The target is a four helix bundle protein from Pseudomonadota.

Target sequence: MRTPFQRAPIFTVTWDFSVWLLKKTRAAPQDPLAQSLADGALRLLDAITLALKNIDRDDALQDADLLLIQLRLRLRLRLRLAMETEFLNAQQAHYALQQTDAIGRQLGGWRKAQSRAE

Starting nanobody sequence: DVQLQESGGGSVQAGGSLTLSCTASGLTSNYNVMGWYRQAPGKERELIATISSSGSPIYKDSVQGRFIITRDNTGDNTKSTVTLQMNRLKPEDTAVYYCNTTDVKYDVTTWGQGTRVTVSS

Predicted starting complex, target first:
């Protein structure tokens, strides 16, 4: 049996988004905005991974939700800055926003499924 | 290569409607996001709306509720037609409207030639 988090849709979306964002930031390793975006991607991946590994803990999803809320606020601001400073164009920003929303929807759906299994 | 064909520009009285169309061909993936921009005389080009390959739109606040962007893809996703329905047009909507597409995996952006919209009062 494969580990549950490696098959979870939220892990897949988070992994693909992280790869994409890290590739964008690698081209400008000394740019503070690029560094902030890369850090945000890695923090989100860590939080989702920890939540999936601790699926039986009552507070694991709450911790991931709080970090996701903070990351979404930072990403919305940073993506606007990235678009206005031409680090990302509008289409790239659209894609990034859409991926963070998809991660949030997946986490919400996962939380509902976990509540029913309990 | 990606090719864009825009159409639907013209003149209309304030309060009227126009529909712009943009057909993209030669698309190689479903990671493309298409958009409409406009440039009024003496102003910089500004974003109006973007739409993902799944049909999910994002609008600039100033056009939300008045403009509707939609997208129709071929089954193999090599062609897409994006439509911008512009309602309740105002003289300040007068501009050249540009379609573009960006493949977000390969960072390739293609622009259309532009289509003029004139809204008279």
């Amino acid at each position: 049996m494969r580990t549950p988090f490696q098959r979870a849709p939220i892990f897949t979306v988070t992994w693909d988004f992280s790869v994409w964002l890290l590739k964008k930031t690698r081209a400008a390793p000394q740019d503070p905005l690029a560094q902030s975006l890369a850090d945000g991607a890695l923090r989100l991946l860590d939080a989702i991974t920890l939540a999936l590994k601790n699926i039986d803990r009552d507070d694991a999803l709450q911790d991931a939700d709080l970090l996701l809320i903070q990351l979404r606020l930072r990403l919305r601001l940073r993506l606007r800055l990235a678009m206005e400073t031409e680090f990302l164009n509008a289409q790239q920003a659209h894609y990034a926003l859409q991926q963070t929303d998809a991660i949030g929807r997946q986490l919400g759906g996962w939380r509902k499924a976990q509540s029913r299994a309990e | 290569d990606v090719q864009l064909q825009e159409s639907g520009g013209g003149s209309v009285q304030a309060g009227g409607s126009l529909t712009l169309s943009c057909t993209a061909s030669g698309l190689t993936s479903n990671y493309n996001v298409m958009g409409w921009y406009r440039q009024a005389p003496g102003k910089e080009r500004e974003l109006i709306a973007t739409i993902s390959s799944s049909g999910s739109p994002i609008y600039k606040d100033s056009v939300q509720g008045r403009f509707i962007i939609t997208r129709d893809n071929t089954g193999d996703n090599t062609k897409s037609t994006v439509t911008l329905q512009m309602n309740r047009l105002k003289p300040e909507d007068t501009a050249v409207y540009y379609c573009n597409t960006t493949d977000v995996k390969y960072d390739v952006t293609t622009w259309g030639q532009g289509t003029r919209v004139t809204v008279s009062s």

Every structure and outcome here is a computed prediction, not a laboratory measurement.

What happens when the nanobody's CDR2 takes the swaps Ile51 to Leu and Ile58 to Tyr?

The design is inferior by the score to the template, meaning the best design so far, here the starting nanobody. Ile58 rests against target His94, which Ile51 only grazes. The new design cannot be placed reliably, so neither swap can be singled out.

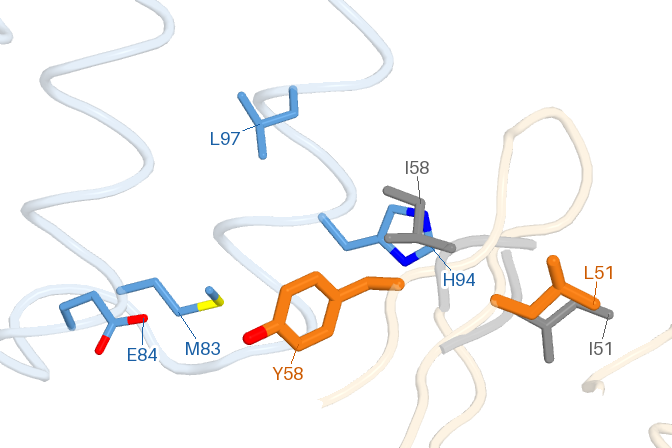
Ile58 to Tyr and Ile51 to Leu, with old side chains gray, new ones orange, and target Met83, Glu84, His94 and Leu97 blue. Each close-up shows one of several predicted models, with close polar atoms joined by dashes; some don't hold up in repeat predictions, and the text doesn't count them.

How do Asn100 to Tyr and Val104 to Thr fare in CDR3?

They are predicted to destabilize the complex greatly. Asn100 hydrogen-bonds to target Gln91, while Val104 lies against target Gln91, Gln92 and Tyr95 and bonds through its backbone to Trp20. No dependable pose emerges, but tyrosine may crowd Gln91, and threonine makes a packing side chain more polar.

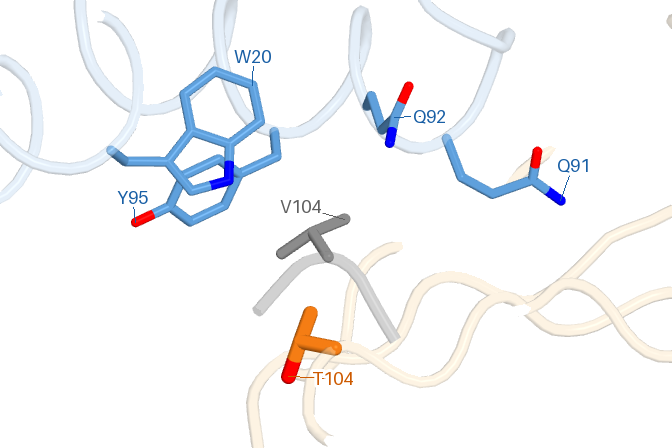
Val104 to Thr, laid onto the template's pose, with target Trp20, Gln91, Gln92 and Tyr95.

What about Asp107 to Trp, also in CDR3?

The calculation strongly disfavors it. Asp107 forms a salt bridge with target Lys24 and a hydrogen bond with target Gln92. A bulky, neutral tryptophan cannot pair with the lysine's charge, which may be why the binding arrangement becomes uncertain.

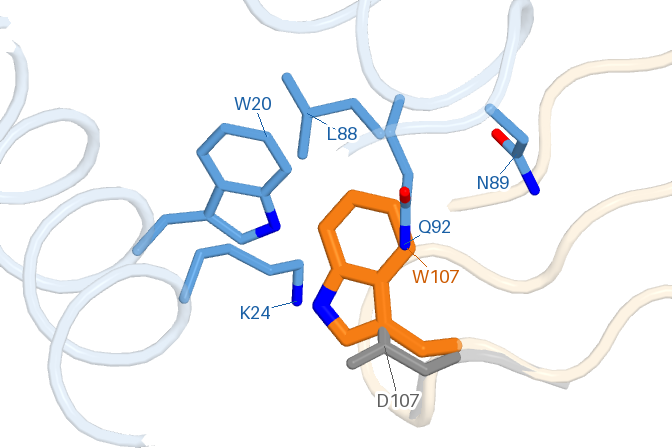
Asp107 to Trp, laid onto the template's pose, with target Trp20, Lys24, Leu88, Asn89 and Gln92.

What does Ile58 to Met do in CDR2?

It is expected to enhance affinity, and this design becomes the template. Methionine leans on target His94 just as isoleucine does, so the contacts alone do not explain the gain. Its flexible, unbranched chain may fit the helix surface more comfortably.

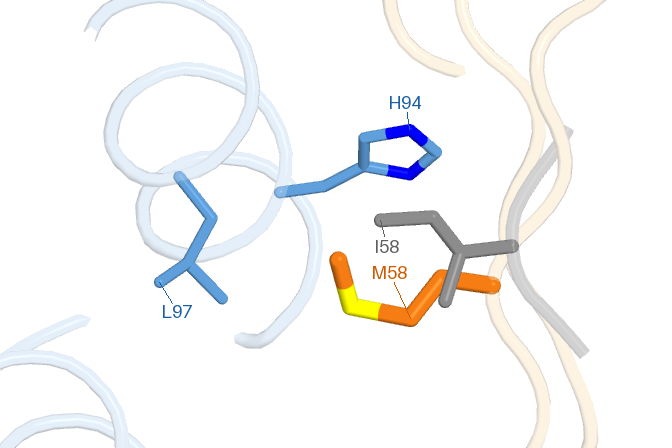
Ile58 to Met beside target His94 and Leu97.

What comes of Thr50 to Asp in CDR2 with Thr102 to Ile in CDR3?

The pair is far inferior by the score. Thr50 sits against target Gln91 and His94, hydrogen-bonding to the histidine, and Thr102 also touches Gln91. With no trustworthy pose to inspect, a buried charge at 50 and a larger, nonpolar group at 102 are both plausible causes.

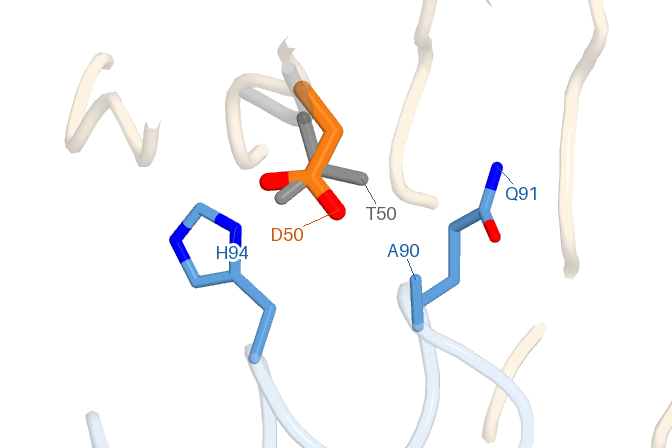
Thr50 to Asp, laid onto the template's pose, with target Ala90, Gln91 and His94.

How does CDR3 respond to Val104 to Ile and Asp107 to Phe?

These swaps are expected to reduce affinity sharply. In the template, Val104 nestles against target Gln92 and Tyr95, and Asp107 pairs with target Lys24. The new contacts are uncertain. Losing the charge is a likely cause, as with tryptophan, though isoleucine's extra bulk may contribute.

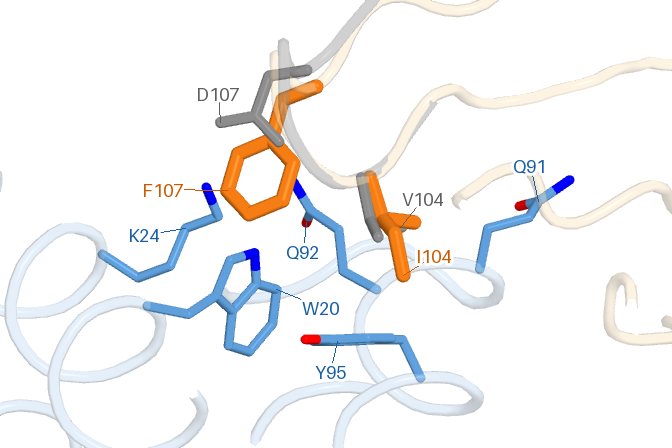
Val104 to Ile and Asp107 to Phe, laid onto the template's pose, with target Trp20, Lys24, Gln91, Gln92 and Tyr95.

And Tyr31 to Gln in CDR1, together with Thr50 to Ala in CDR2?

This design is heavily disfavored by the calculation. The swaps remove a ring that lies against target Tyr95 and a hydroxyl suited to bonding with target His94. Either loss could matter, and the prediction settles on no clear pose.

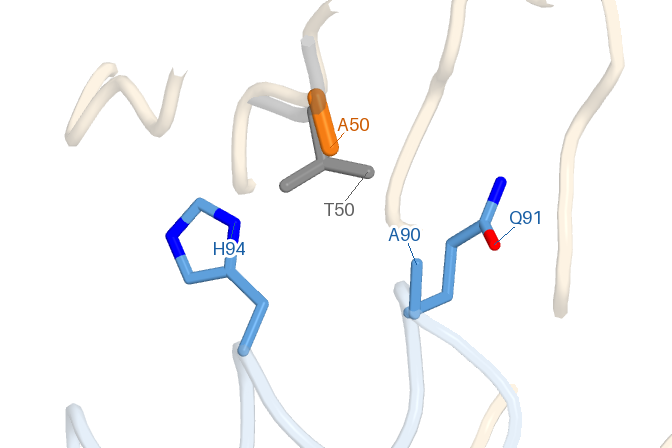
Thr50 to Ala, laid onto the template's pose, with target Ala90, Gln91 and His94.

What follows from Ser54 to Asp and Pro57 to Met in CDR2?

They are predicted to stabilize the complex, and both enter the template. Asp54 keeps serine's hydrogen bond to target Gln98, and Met57, like proline, only brushes target His94. Nearby, binder Ser56 gains a side-chain hydrogen bond to His94 and Met58 meets target Ala90, while Ser52 stops packing against the histidine. The loop may sit more favorably, but neither swap can be credited alone.

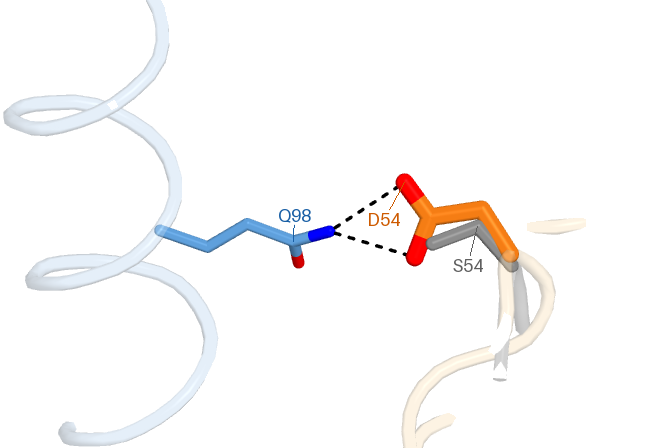
Ser54 to Asp beside target Gln98.

What is the effect of Gly35 to Ala in CDR1 and Asp107 to Gly in CDR3?

By the score, the design is far inferior. Ala35 presses against target Gln91, which glycine scarcely reaches, but Gly107 gives up the bonds to target Lys24 and Gln92. Binder Thr50 and Met58 also lose their packing with target Gln91 and Ala90, respectively. The missing aspartate probably outweighs anything the added methyl offers.

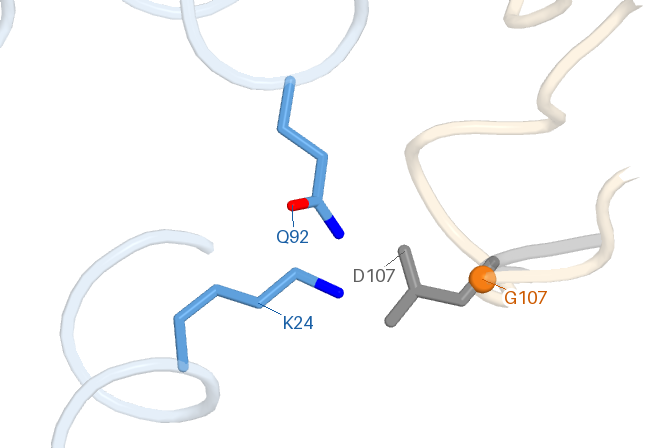
Asp107 to Gly with target Lys24 and Gln92.

How does Ser56 to Leu in CDR2 turn out?

It is predicted to destabilize the complex severely. Serine bonds to target His94 through backbone and side chain, whereas leucine merely rests on it and turns its backbone bond to target Gln91. Binder Thr50 loses its bond to His94, and Val33 and Leu47 come away from target His94 and Ala90. A new salt bridge from binder Lys105 to target Asp16 apparently cannot compensate.

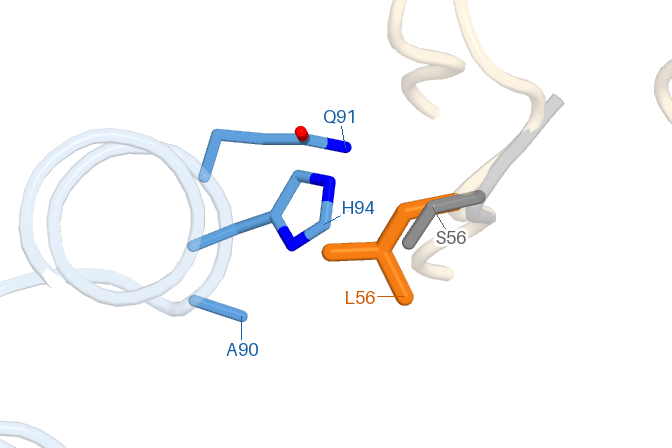
Ser56 to Leu, with the old binder laid onto the new pose, near target Ala90, Gln91 and His94.

What if Ser56 to His is combined with Asn100 to Thr?

The combination is expected to reduce affinity. His56 touches target His94 without serine's hydrogen bonds, and Thr100 lets go of target Gln91. The pose shifts: binder Asp54 bonds to His94 and Lys105 pairs with target Asp16, but framework Tyr37 loses its bond to Gln91, and binder Val33 and Leu47 lose packing. The original polar side chains may help keep the nanobody aligned.

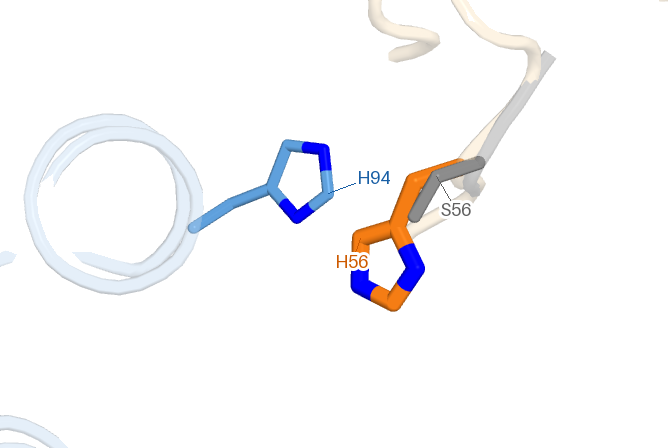
Ser56 to His, with the old binder laid onto the new pose, beside target His94.

Where do Ser52 to Gly in CDR2 and Thr109 to Ser in CDR3 lead?

The design is about level by the score, and the template stays. Position 52 trades a hydrogen bond to target Gln98 for a backbone bond to target His94, while position 109 loses a faint touch on target Asn89. Binder Asp54 and Val104 gain contacts as Thr50 and Met58 shed some, so the changes seem to cancel.

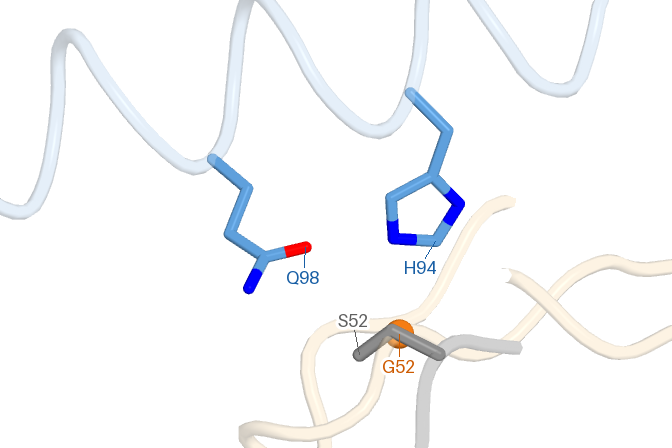
Ser52 to Gly with target His94 and Gln98.

What does the calculation make of Met58 to Thr?

It disfavors the swap strongly. In this template, Met58 spreads across target Met83, Ala90 and His94. Threonine, short and polar, probably cannot cover that largely nonpolar patch, and the design has no reliable placement.

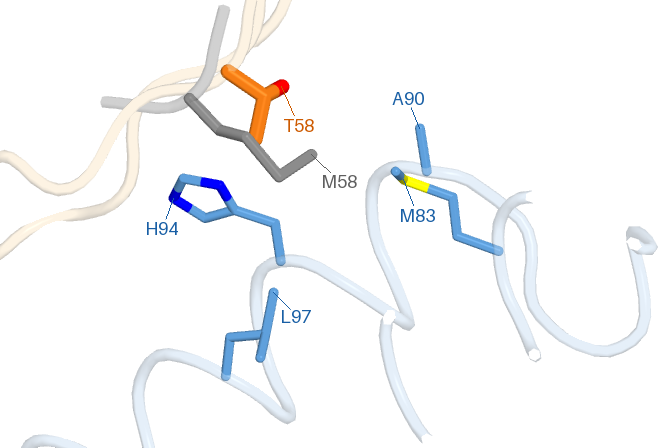
Met58 to Thr with target Met83, Ala90, His94 and Leu97.

How do Tyr31 to Arg and Asp54 to Glu compare with the template?

They are inferior by the score. Arg31 skims target Tyr95, as tyrosine does, and only just reaches target Asp16. Glu54 keeps the hydrogen bond to target Gln98, while binder Met58 exchanges target Ala90 for Leu97. These small differences offer no clear explanation.

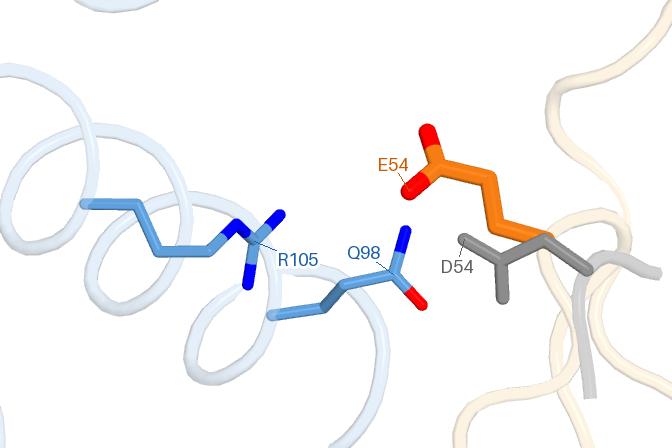
Asp54 to Glu with target Gln98 and Arg105.

What happens with Ser52 to Gln and Val104 to Asp?

They are expected to reduce affinity greatly. The nanobody adopts a different pose, with Gln52 against target Arg105 and bonded to its backbone, in place of serine's bond to Gln98. Asp104 forms a salt bridge with target Arg116, abandoning valine's site at Trp20, Gln92 and Tyr95. That partly aromatic surface may be a poor home for a charge.

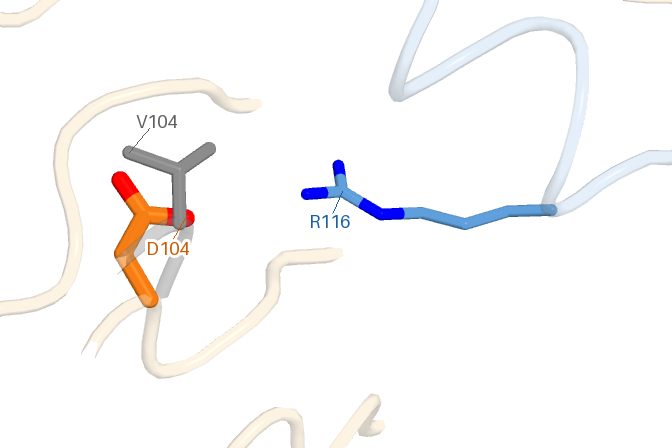
Val104 to Asp, with the old binder laid onto the new pose, beside target Arg116.

And Asp54 to Leu paired with Asp107 to Glu?

The pair is predicted to destabilize the complex substantially. Leucine's side chain cannot make Asp54's hydrogen bond to target Gln98. Glutamate keeps the charge at 107, but may be too long to engage target Lys24 and Gln92 together. No convincing pose is available to separate these possibilities.

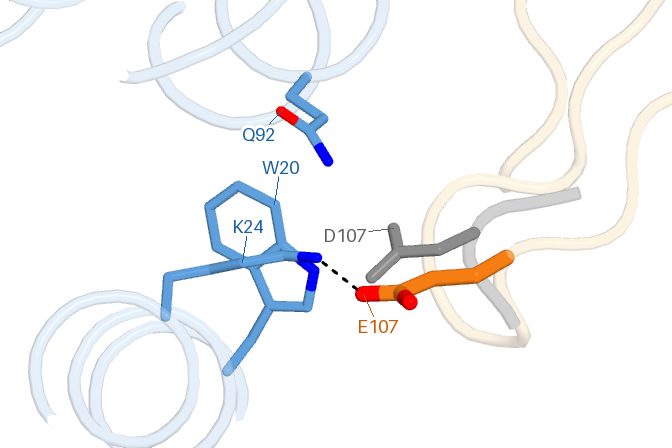
Asp107 to Glu with target Trp20, Lys24 and Gln92.

What results when Tyr31 to Arg accompanies Ile51 to Leu?

The calculation disfavors the design. Both positions stay peripheral, with Arg31 grazing target Asp16 and Tyr95, and Leu51 grazing target His94. Binder Ser52 and Asp54 gain packing while Met58 leaves target Ala90, so the cause is unclear. Each swap also appears in an earlier disfavored design, but neither is tested alone.

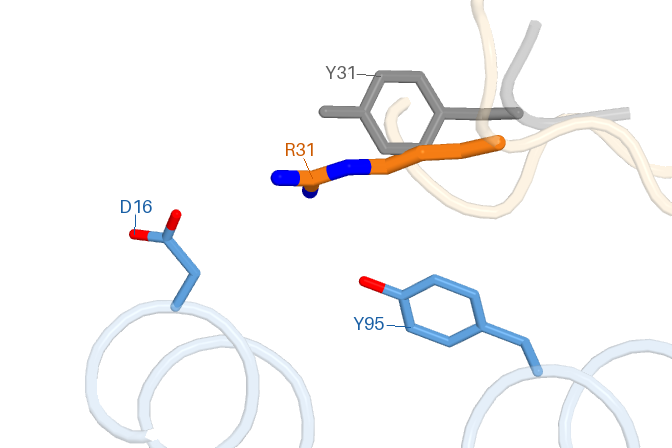
Tyr31 to Arg with target Asp16 and Tyr95.

How do Thr28 to Ile in CDR1 and Thr102 to Gln in CDR3 fare?

The design is superior by the score, and both swaps join the template. Position 28 makes no lasting target contact before or after. Gln102 keeps threonine's packing against target Gln91 and adds hydrogen bonds to it and to target Asn89. Binder Tyr31 now meets target Trp20, and Val33 gains a backbone bond to Gln91 and packing with target Tyr95, though Met58 leaves target Ala90. Glutamine's longer polar reach is the likelier explanation, but no design isolates it.

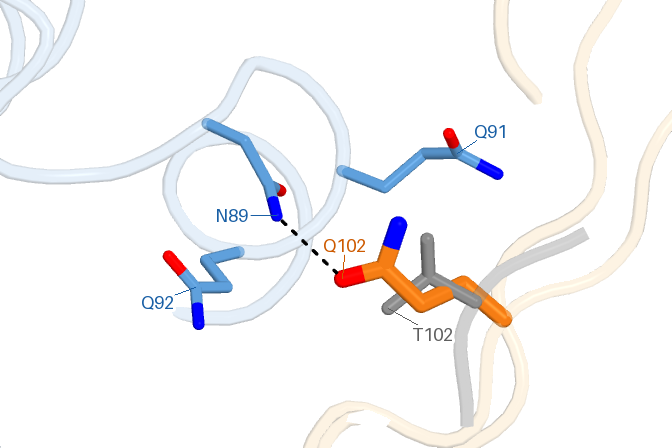
Thr102 to Gln with target Asn89, Gln91 and Gln92.

What does Asp107 to Asn do?

It is expected to reduce affinity, so aspartate stays. Asparagine has nearly the same shape and hydrogen-bonds to target Lys24 and Gln92, but the salt bridge is gone. This suggests that the charge itself contributes.

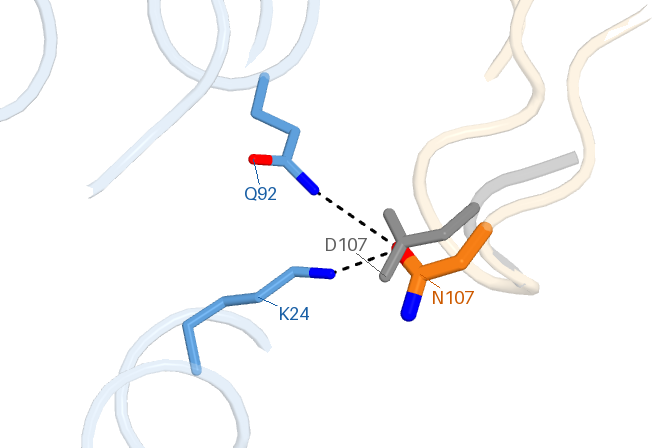
Asp107 to Asn with target Lys24 and Gln92.

Which design is best overall?

It is the one carrying Thr28 to Ile, Ser54 to Asp, Pro57 to Met, Ile58 to Met and Thr102 to Gln. It is far superior to the start by the score, and its interface is predicted with moderate confidence.

Final sequence: DVQLQESGGGSVQAGGSLTLSCTASGLISNYNVMGWYRQAPGKERELIATISSDGSMMYKDSVQGRFIITRDNTGDNTKSTVTLQMNRLKPEDTAVYYCNTQDVKYDVTTWGQGTRVTVSS

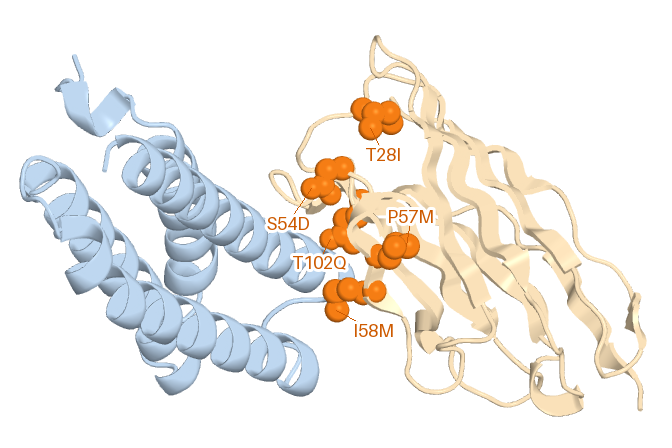
The whole final complex, with the target pale blue, the binder pale orange, and side chains that differ from the start as orange spheres.

What does this target want from a binder?

The predictions favor a network of hydrogen bonds along the helix bearing target Gln91, His94 and Gln98. Binder Tyr37, Asn100 and Gln102 offer polar groups to Gln91, with Val33 packed alongside. Small hydroxyl side chains at binder positions 50 and 56 suit His94, and Asp54 bonds to Gln98 and, in the final model, pairs with target Arg105.

Around this network, they favor a long, flexible, nonpolar methionine at binder position 58, with compact Val104 and aromatic Tyr31 against target Trp20 and Tyr95. The most consistent preference is for aspartate at 107, facing target Lys24 and Gln92, since every design that replaces it is disfavored.

Single swaps argue against removing that charge, placing leucine at 56 or shortening 58 to threonine. Paired swaps, less conclusively, argue against replacing Thr50, Asn100 or Tyr31, or making position 104 polar or charged. The favored designs keep the central polar contacts and refine the fit around them.